Biochemist: How does a nanobody grip a site made largely of loops, where greasy side chains lie among charged and polar groups that need new partners once water is displaced? The target is a DUF3630 family protein, possibly one domain of it.

Target sequence: MSAEFRLVFINHTWYQQNAYDIANKILSLPTYIAKNNAYCLSGSPYWDNGKSRLFDVRLFLEDTQIFIEISAHPPRIEKDLAQLFTWIRSQTEIKILDDDGQISGW

Starting nanobody: QLQLVESGGGLVQAGGSLRLSCTASGSSARMGWFRQGPGKEREFVAYINVGDGEPYYADSVKGRFTISRDNAKNTLYLQMNSLKSEDTAVYYCAALDLYNDDDEDVWGKGTRVTVSS

Predicted starting complex, target first:
């Protein structure tokens, strides 16, 4: 099971102009492991060869928001997400909403 | 396409040391070492996250092997100390391509390490 969140930007223009910088920040996270339909993060200390990868987080950079699926948040994931969200908040005002539209704890 | 070239393998006596090198032709998010011993499946040895330099090791090599990276040379190292006969294997460098659309890791051709009694 996963929890779903929406990271929404008060300033939509900032996001559109800076989405590339956000993508680069995600690629720099130690837990980043793949990009296909989404940027995938894994908190696992292992690197399995030839097996299906397990991910803890998927980040979808959508036209006006970032959609976030969190299946687990071990300490490595919590650290990286905190780093990402803190960096974004230093640049622009955001809200991170849960599936019910309420402000999350992130 | 990202390419990886290993070097440094050879014959060494038990208790000895070797240093393996792997030079990458491009950027990656993660680099590491796997090995395949005679009649065994390829197994994880160690990796380093390029972004923060944090290393991770298989239990069988902790305290004996050290992984490091020279960012300027785009080169990954594996310092292997206190070698044992069970460390005999072909060692492969692996990398996670920064823009990996198909989830496939990139692999080198391997370098052979033989540890004699």

Structural biologist: Every structure and outcome here is computed, and none is measured at the bench. Numbering runs sequentially along each chain, without an antibody scheme. Each design edits the best binder so far, the parent.

Biochemist: The starting binder has no reliable pose, so D103, in its CDR3 loop, has no assignable partner. Is the D103N variant a stronger binder?

Structural biologist: No, it is predicted to bind about as well. Removing this charge leaves the pose unsettled, and the parent stays.

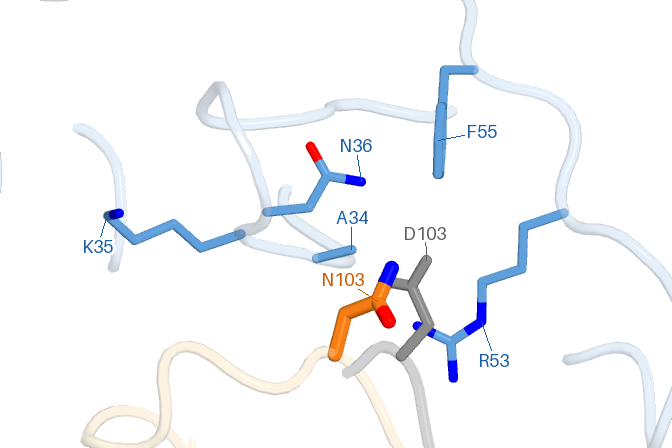
D103N is shown with target A34, K35, N36, R53 and F55, with the old side chain gray, the new one orange and target residues blue. Each close-up shows one of several predicted models, with close polar atoms joined by dashes; the description keeps to bonds found in a majority of the models.

Biochemist: L98, also in CDR3, is likewise unplaced. Were the binder to carry L98K, how would it fare?

Structural biologist: Likely on par with the parent, which we keep. Trading hydrocarbon for a positive charge yields no dependable pose.

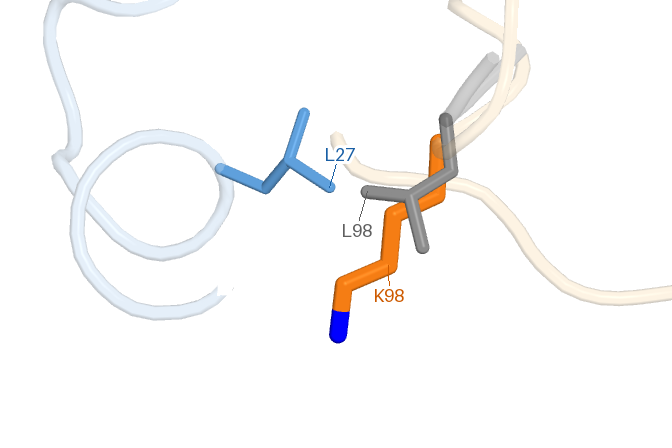
L98K is shown with target L27.

Biochemist: Does D101E, lengthening a CDR3 acid with no known partner, make association less stable?

Structural biologist: No, predicted stability is about the same. The extra reach doesn't settle the pose, and the edit is dropped.

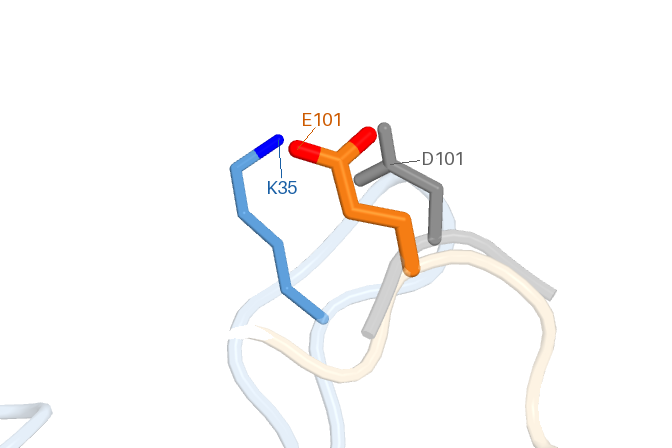
D101E is shown with target K35.

Biochemist: N100Y replaces an unplaced CDR3 amide with an aromatic ring. Does it leave binding intact?

Structural biologist: No, it impairs predicted binding. Neither pose is trustworthy, so contacts can't say why.

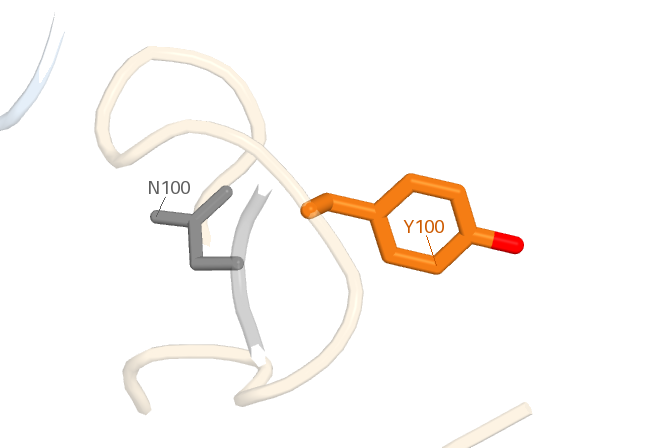
N100Y is shown with the old binder laid onto the new pose and no target residue close enough to draw.

Biochemist: Binder Y47, at the start of CDR2, has no defined contacts either. Is complex formation favoured or disfavoured by Y47D?

Structural biologist: Disfavoured, in the prediction. Aspartate is costlier to bury than tyrosine, but with the pose still uncertain, that explanation is conjecture.

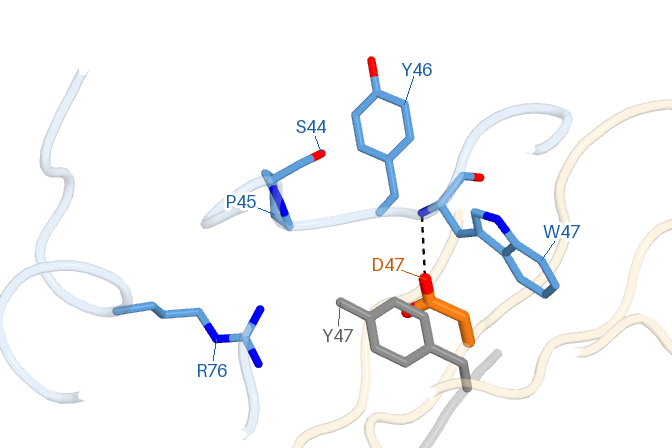
Y47D is shown with target S44, P45, Y46, W47 and R76.

Biochemist: N49D turns an unplaced CDR2 amide into an acid. Is this a stronger binder?

Structural biologist: No, it is predicted to be weaker. The shape hardly changes, so charge or the lost hydrogen-bond donor may matter, though no reliable pose confirms it.

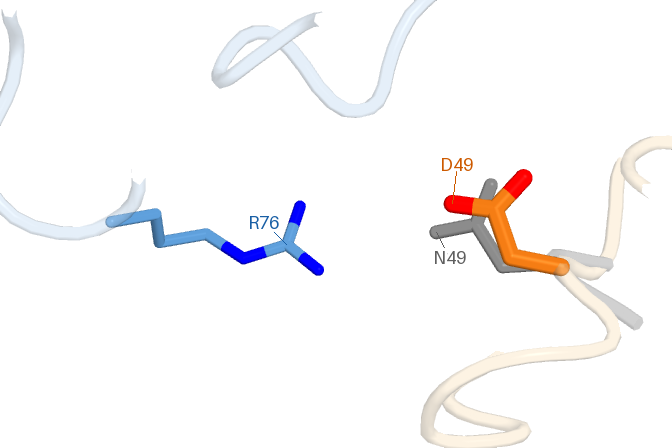
N49D is shown with target R76, the old binder laid onto the new pose.

Biochemist: R30 in CDR1 also lacks assignable partners. How would a binder carrying R30I fare?

Structural biologist: Likely worse than the parent. Isoleucine gives up arginine's reach, charge and hydrogen bonding, but the placement is too doubtful to say which counts.

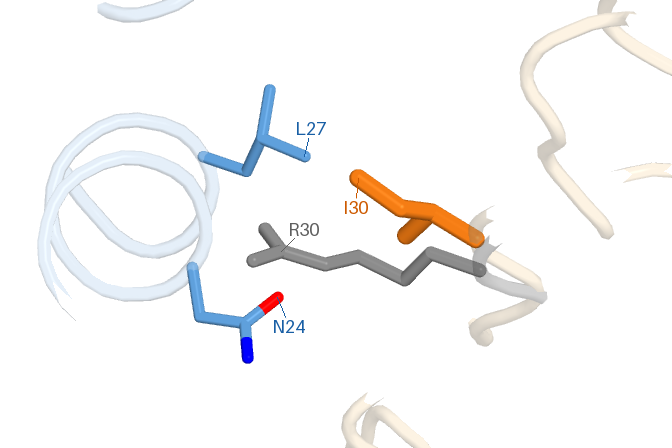
R30I is shown with target N24 and L27, the old binder laid onto the new pose.

Biochemist: G51A adds a methyl to an unplaced CDR2 glycine. Does association become less stable?

Structural biologist: No, it is predicted to become far more stable, and this is the new parent. A defined pose appears, with A51 grazing target S28, L29 and P30. Such light contact hardly explains the gain. Alanine may restrict the loop's backbone to a shape that suits the target.

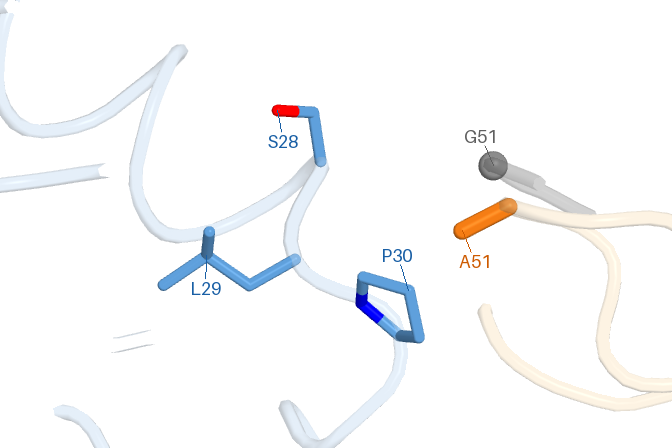
G51A is shown with target S28, L29 and P30.

Biochemist: In this parent, D103 brushes target A34, N36, R53 and F55. Does D103N leave binding intact here?

Structural biologist: Yes, and it improves predicted binding, so it is carried forward. N103 packs against target F55 and makes a backbone hydrogen bond to target R53. A neutral amide may settle beside the ring more easily than a carboxylate. The same edit made no difference earlier, which suggests it depends on G51A.

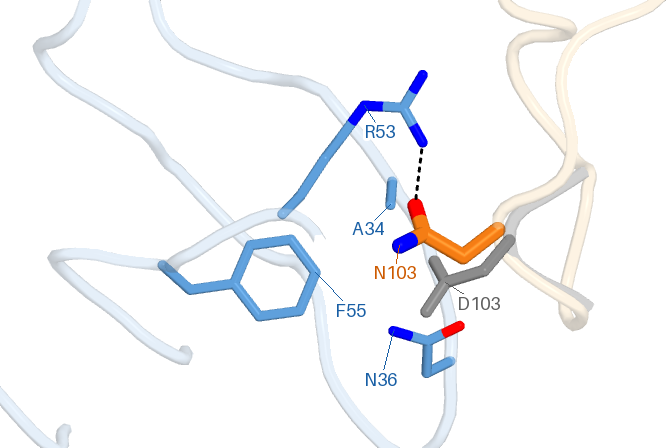
D103N is shown with target A34, N36, R53 and F55.

Biochemist: Binder D101 only skims target K35 and N36. Is complex formation favoured or disfavoured by D101S?

Structural biologist: It is computed to be disfavoured. Serine skims the same pair, and binder Y56 even gains a hydrogen bond to target R76, so contacts don't explain the loss. The acid may offer longer-range attraction to the lysine.

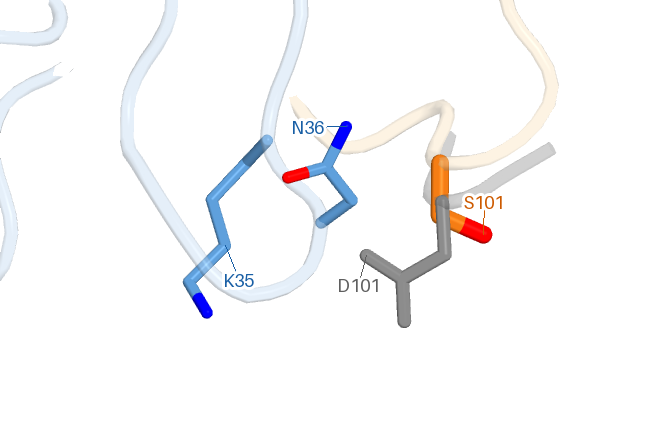
D101S is shown with target K35 and N36.

Biochemist: G32, in the strand after CDR1, lightly touches target W47. Is the G32F variant a stronger binder?

Structural biologist: No, it is predicted to be far weaker, and the pose becomes unreliable. Glycine probably leaves room for the tryptophan that a phenyl ring would take up.

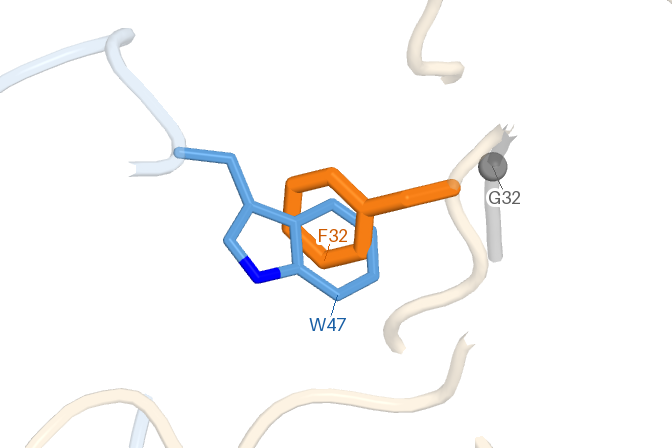
G32F is shown with target W47, the variant laid onto the parent's pose.

Biochemist: Y56, flanking CDR2, rests against target P45. Were the binder to carry Y56G, how would it fare?

Structural biologist: Likely far worse than the parent, with no dependable placement left. Aromatic faces pack well against proline rings, and glycine removes that surface while perhaps loosening the strand.

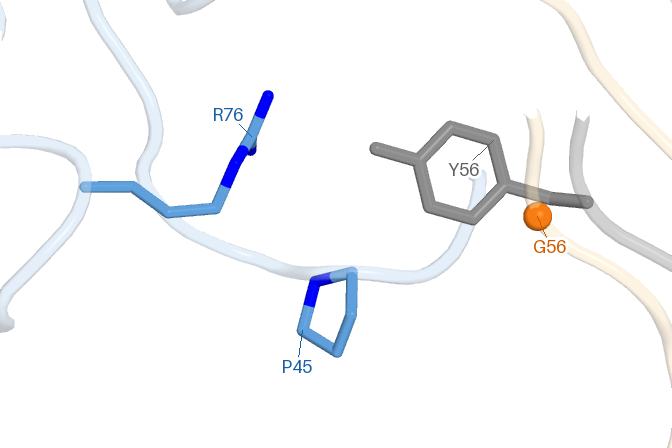
Y56G is shown with target P45 and R76.

Biochemist: A94, at the base of CDR3, packs against target W47. Does A94F make association less stable?

Structural biologist: Yes, far less stable in the prediction, and the defined pose is lost. As at binder position 32, a large ring probably crowds the space that the tryptophan needs.

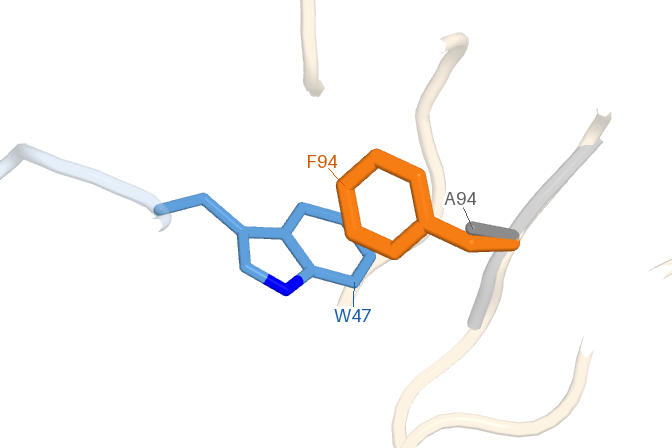
A94F is shown with target W47, the variant laid onto the parent's pose.

Biochemist: Binder R30 now lies against target W47 and hydrogen-bonds to the backbone of target S44 and Y46. Does R30G leave binding intact?

Structural biologist: No, it severely impairs predicted binding, leaving no credible pose. Arginine seems to do two jobs, covering the ring and donating hydrogen bonds to the loop. Glycine has no side chain for either.

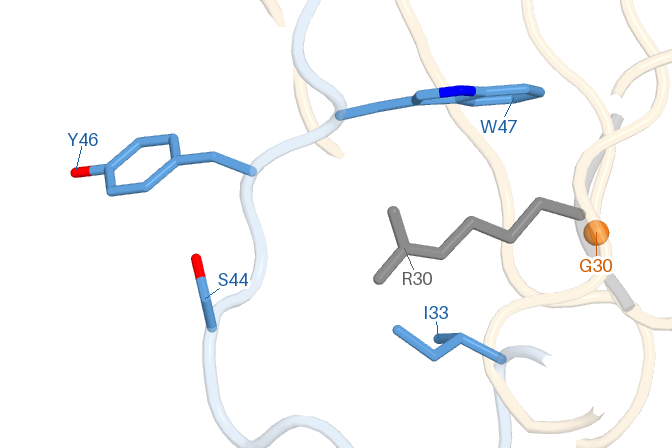
R30G is shown with target I33, S44, Y46 and W47, the variant laid onto the parent's pose.

Biochemist: Binder L98 packs against target Y32 and makes a backbone hydrogen bond to it. Is complex formation favoured or disfavoured by L98V?

Structural biologist: Strongly disfavoured, by prediction. Valine merely grazes target L27 and Y32. Binder R30 and Y47 lose their hydrogen bonds to the target backbone from S44 to Y46, while binder Y47 gains one to target R76 and binder F44 meets target Y46 and W47. The shorter side chain apparently lets the interface slip into a poorer arrangement.

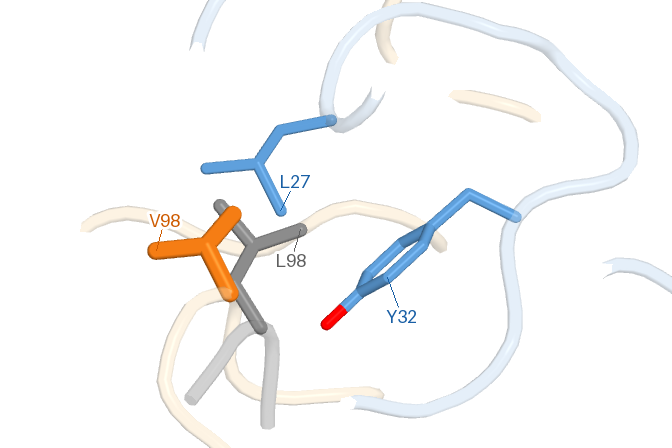
L98V is shown with target L27 and Y32.

Biochemist: A29 in CDR1 only just reaches target Y32. Is the A29V variant a stronger binder?

Structural biologist: Yes, it is predicted to be stronger, and becomes the parent. Valine packs against that tyrosine, and binder L96 gains contact with target R53. The added methyl groups plausibly fill spare room beside the ring.

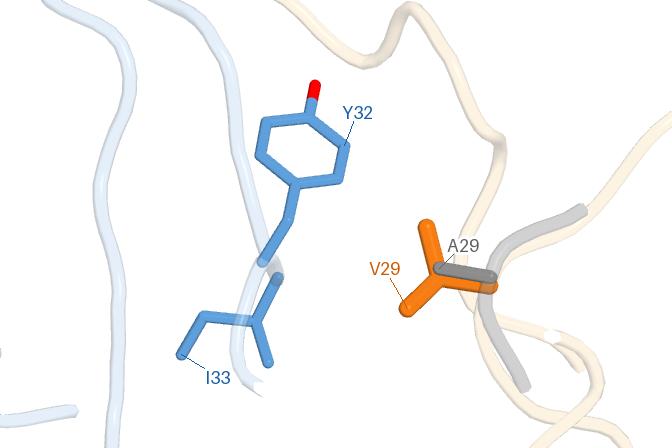
A29V is shown with target Y32 and I33.

Biochemist: D52 in CDR2 sits against target P30. How would a binder carrying D52Q fare?

Structural biologist: Likely far worse than the parent, and its placement becomes uncertain. The short acid may support the CDR2 turn or fit the proline better, but length and charge change together, so the cause stays open.

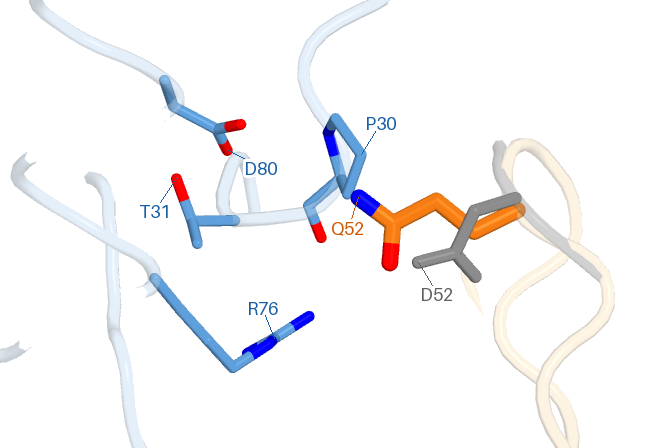
D52Q is shown with target P30, T31, R76 and D80, the variant laid onto the parent's pose.

Biochemist: L96 in CDR3 contacts target W47 and R53. Does L96I make association less stable?

Structural biologist: No, modelled association becomes more stable, and the edit is kept. Isoleucine retains both partners and adds target I33. Binder R30 also gains packing against that residue, binder D101 meets target N36, and binder D102 forms a salt bridge with target R53. Moving the branch nearer the backbone may seat the whole loop better.

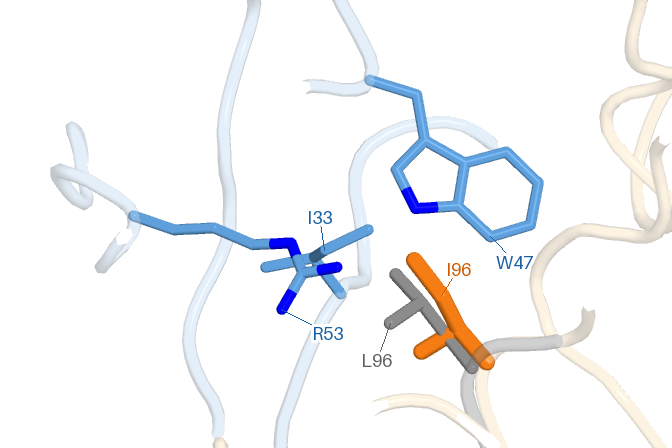
L96I is shown with target I33, W47 and R53.

Biochemist: Which design is best overall?

Structural biologist: The one carrying A29V, G51A, L96I and D103N. It is predicted to bind far better than the start, with a confidently modelled interface.

Final sequence: QLQLVESGGGLVQAGGSLRLSCTASGSSVRMGWFRQGPGKEREFVAYINVADGEPYYADSVKGRFTISRDNAKNTLYLQMNSLKSEDTAVYYCAAIDLYNDDNEDVWGKGTRVTVSS

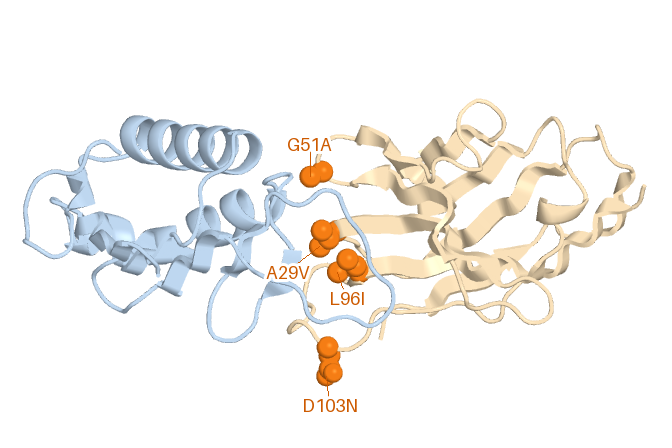
The whole final complex is shown with the target pale blue, the binder pale orange and side chains that differ from the start as orange spheres.

Biochemist: What does this target want from a binder?

Structural biologist: The predictions favour a fitted pocket around target W47, lined by binder R30, F34, Y47, A94, I96 and D105, with positions 32 and 94 kept small. Target Y32 and I33 suit aliphatic side chains of particular shapes: valine at binder position 29, isoleucine at 96 and leucine at 98. Target P45 takes the rings of binder Y47 and Y56, while target P30 takes the compact A51 and D52 of CDR2.

Polar groups complete the modelled fit. Binder R30, Y47, N49 and N100 hydrogen-bond to the target's backbone, and binder D102 and D105 form salt bridges with target R53, though no edit tests those two acids. On the binder, an acid is preferred to serine at 101, and an amide to an acid at 103 once A51 is present.

The predictions argue against crowding the tryptophan pocket, stripping binder R30 or either proline-facing tyrosine, shortening L98, putting glutamine at 52, or placing an acid at 49 or tyrosine at 100. They favour small adjustments of shape and charge that preserve the hydrogen bonds to the target's backbone.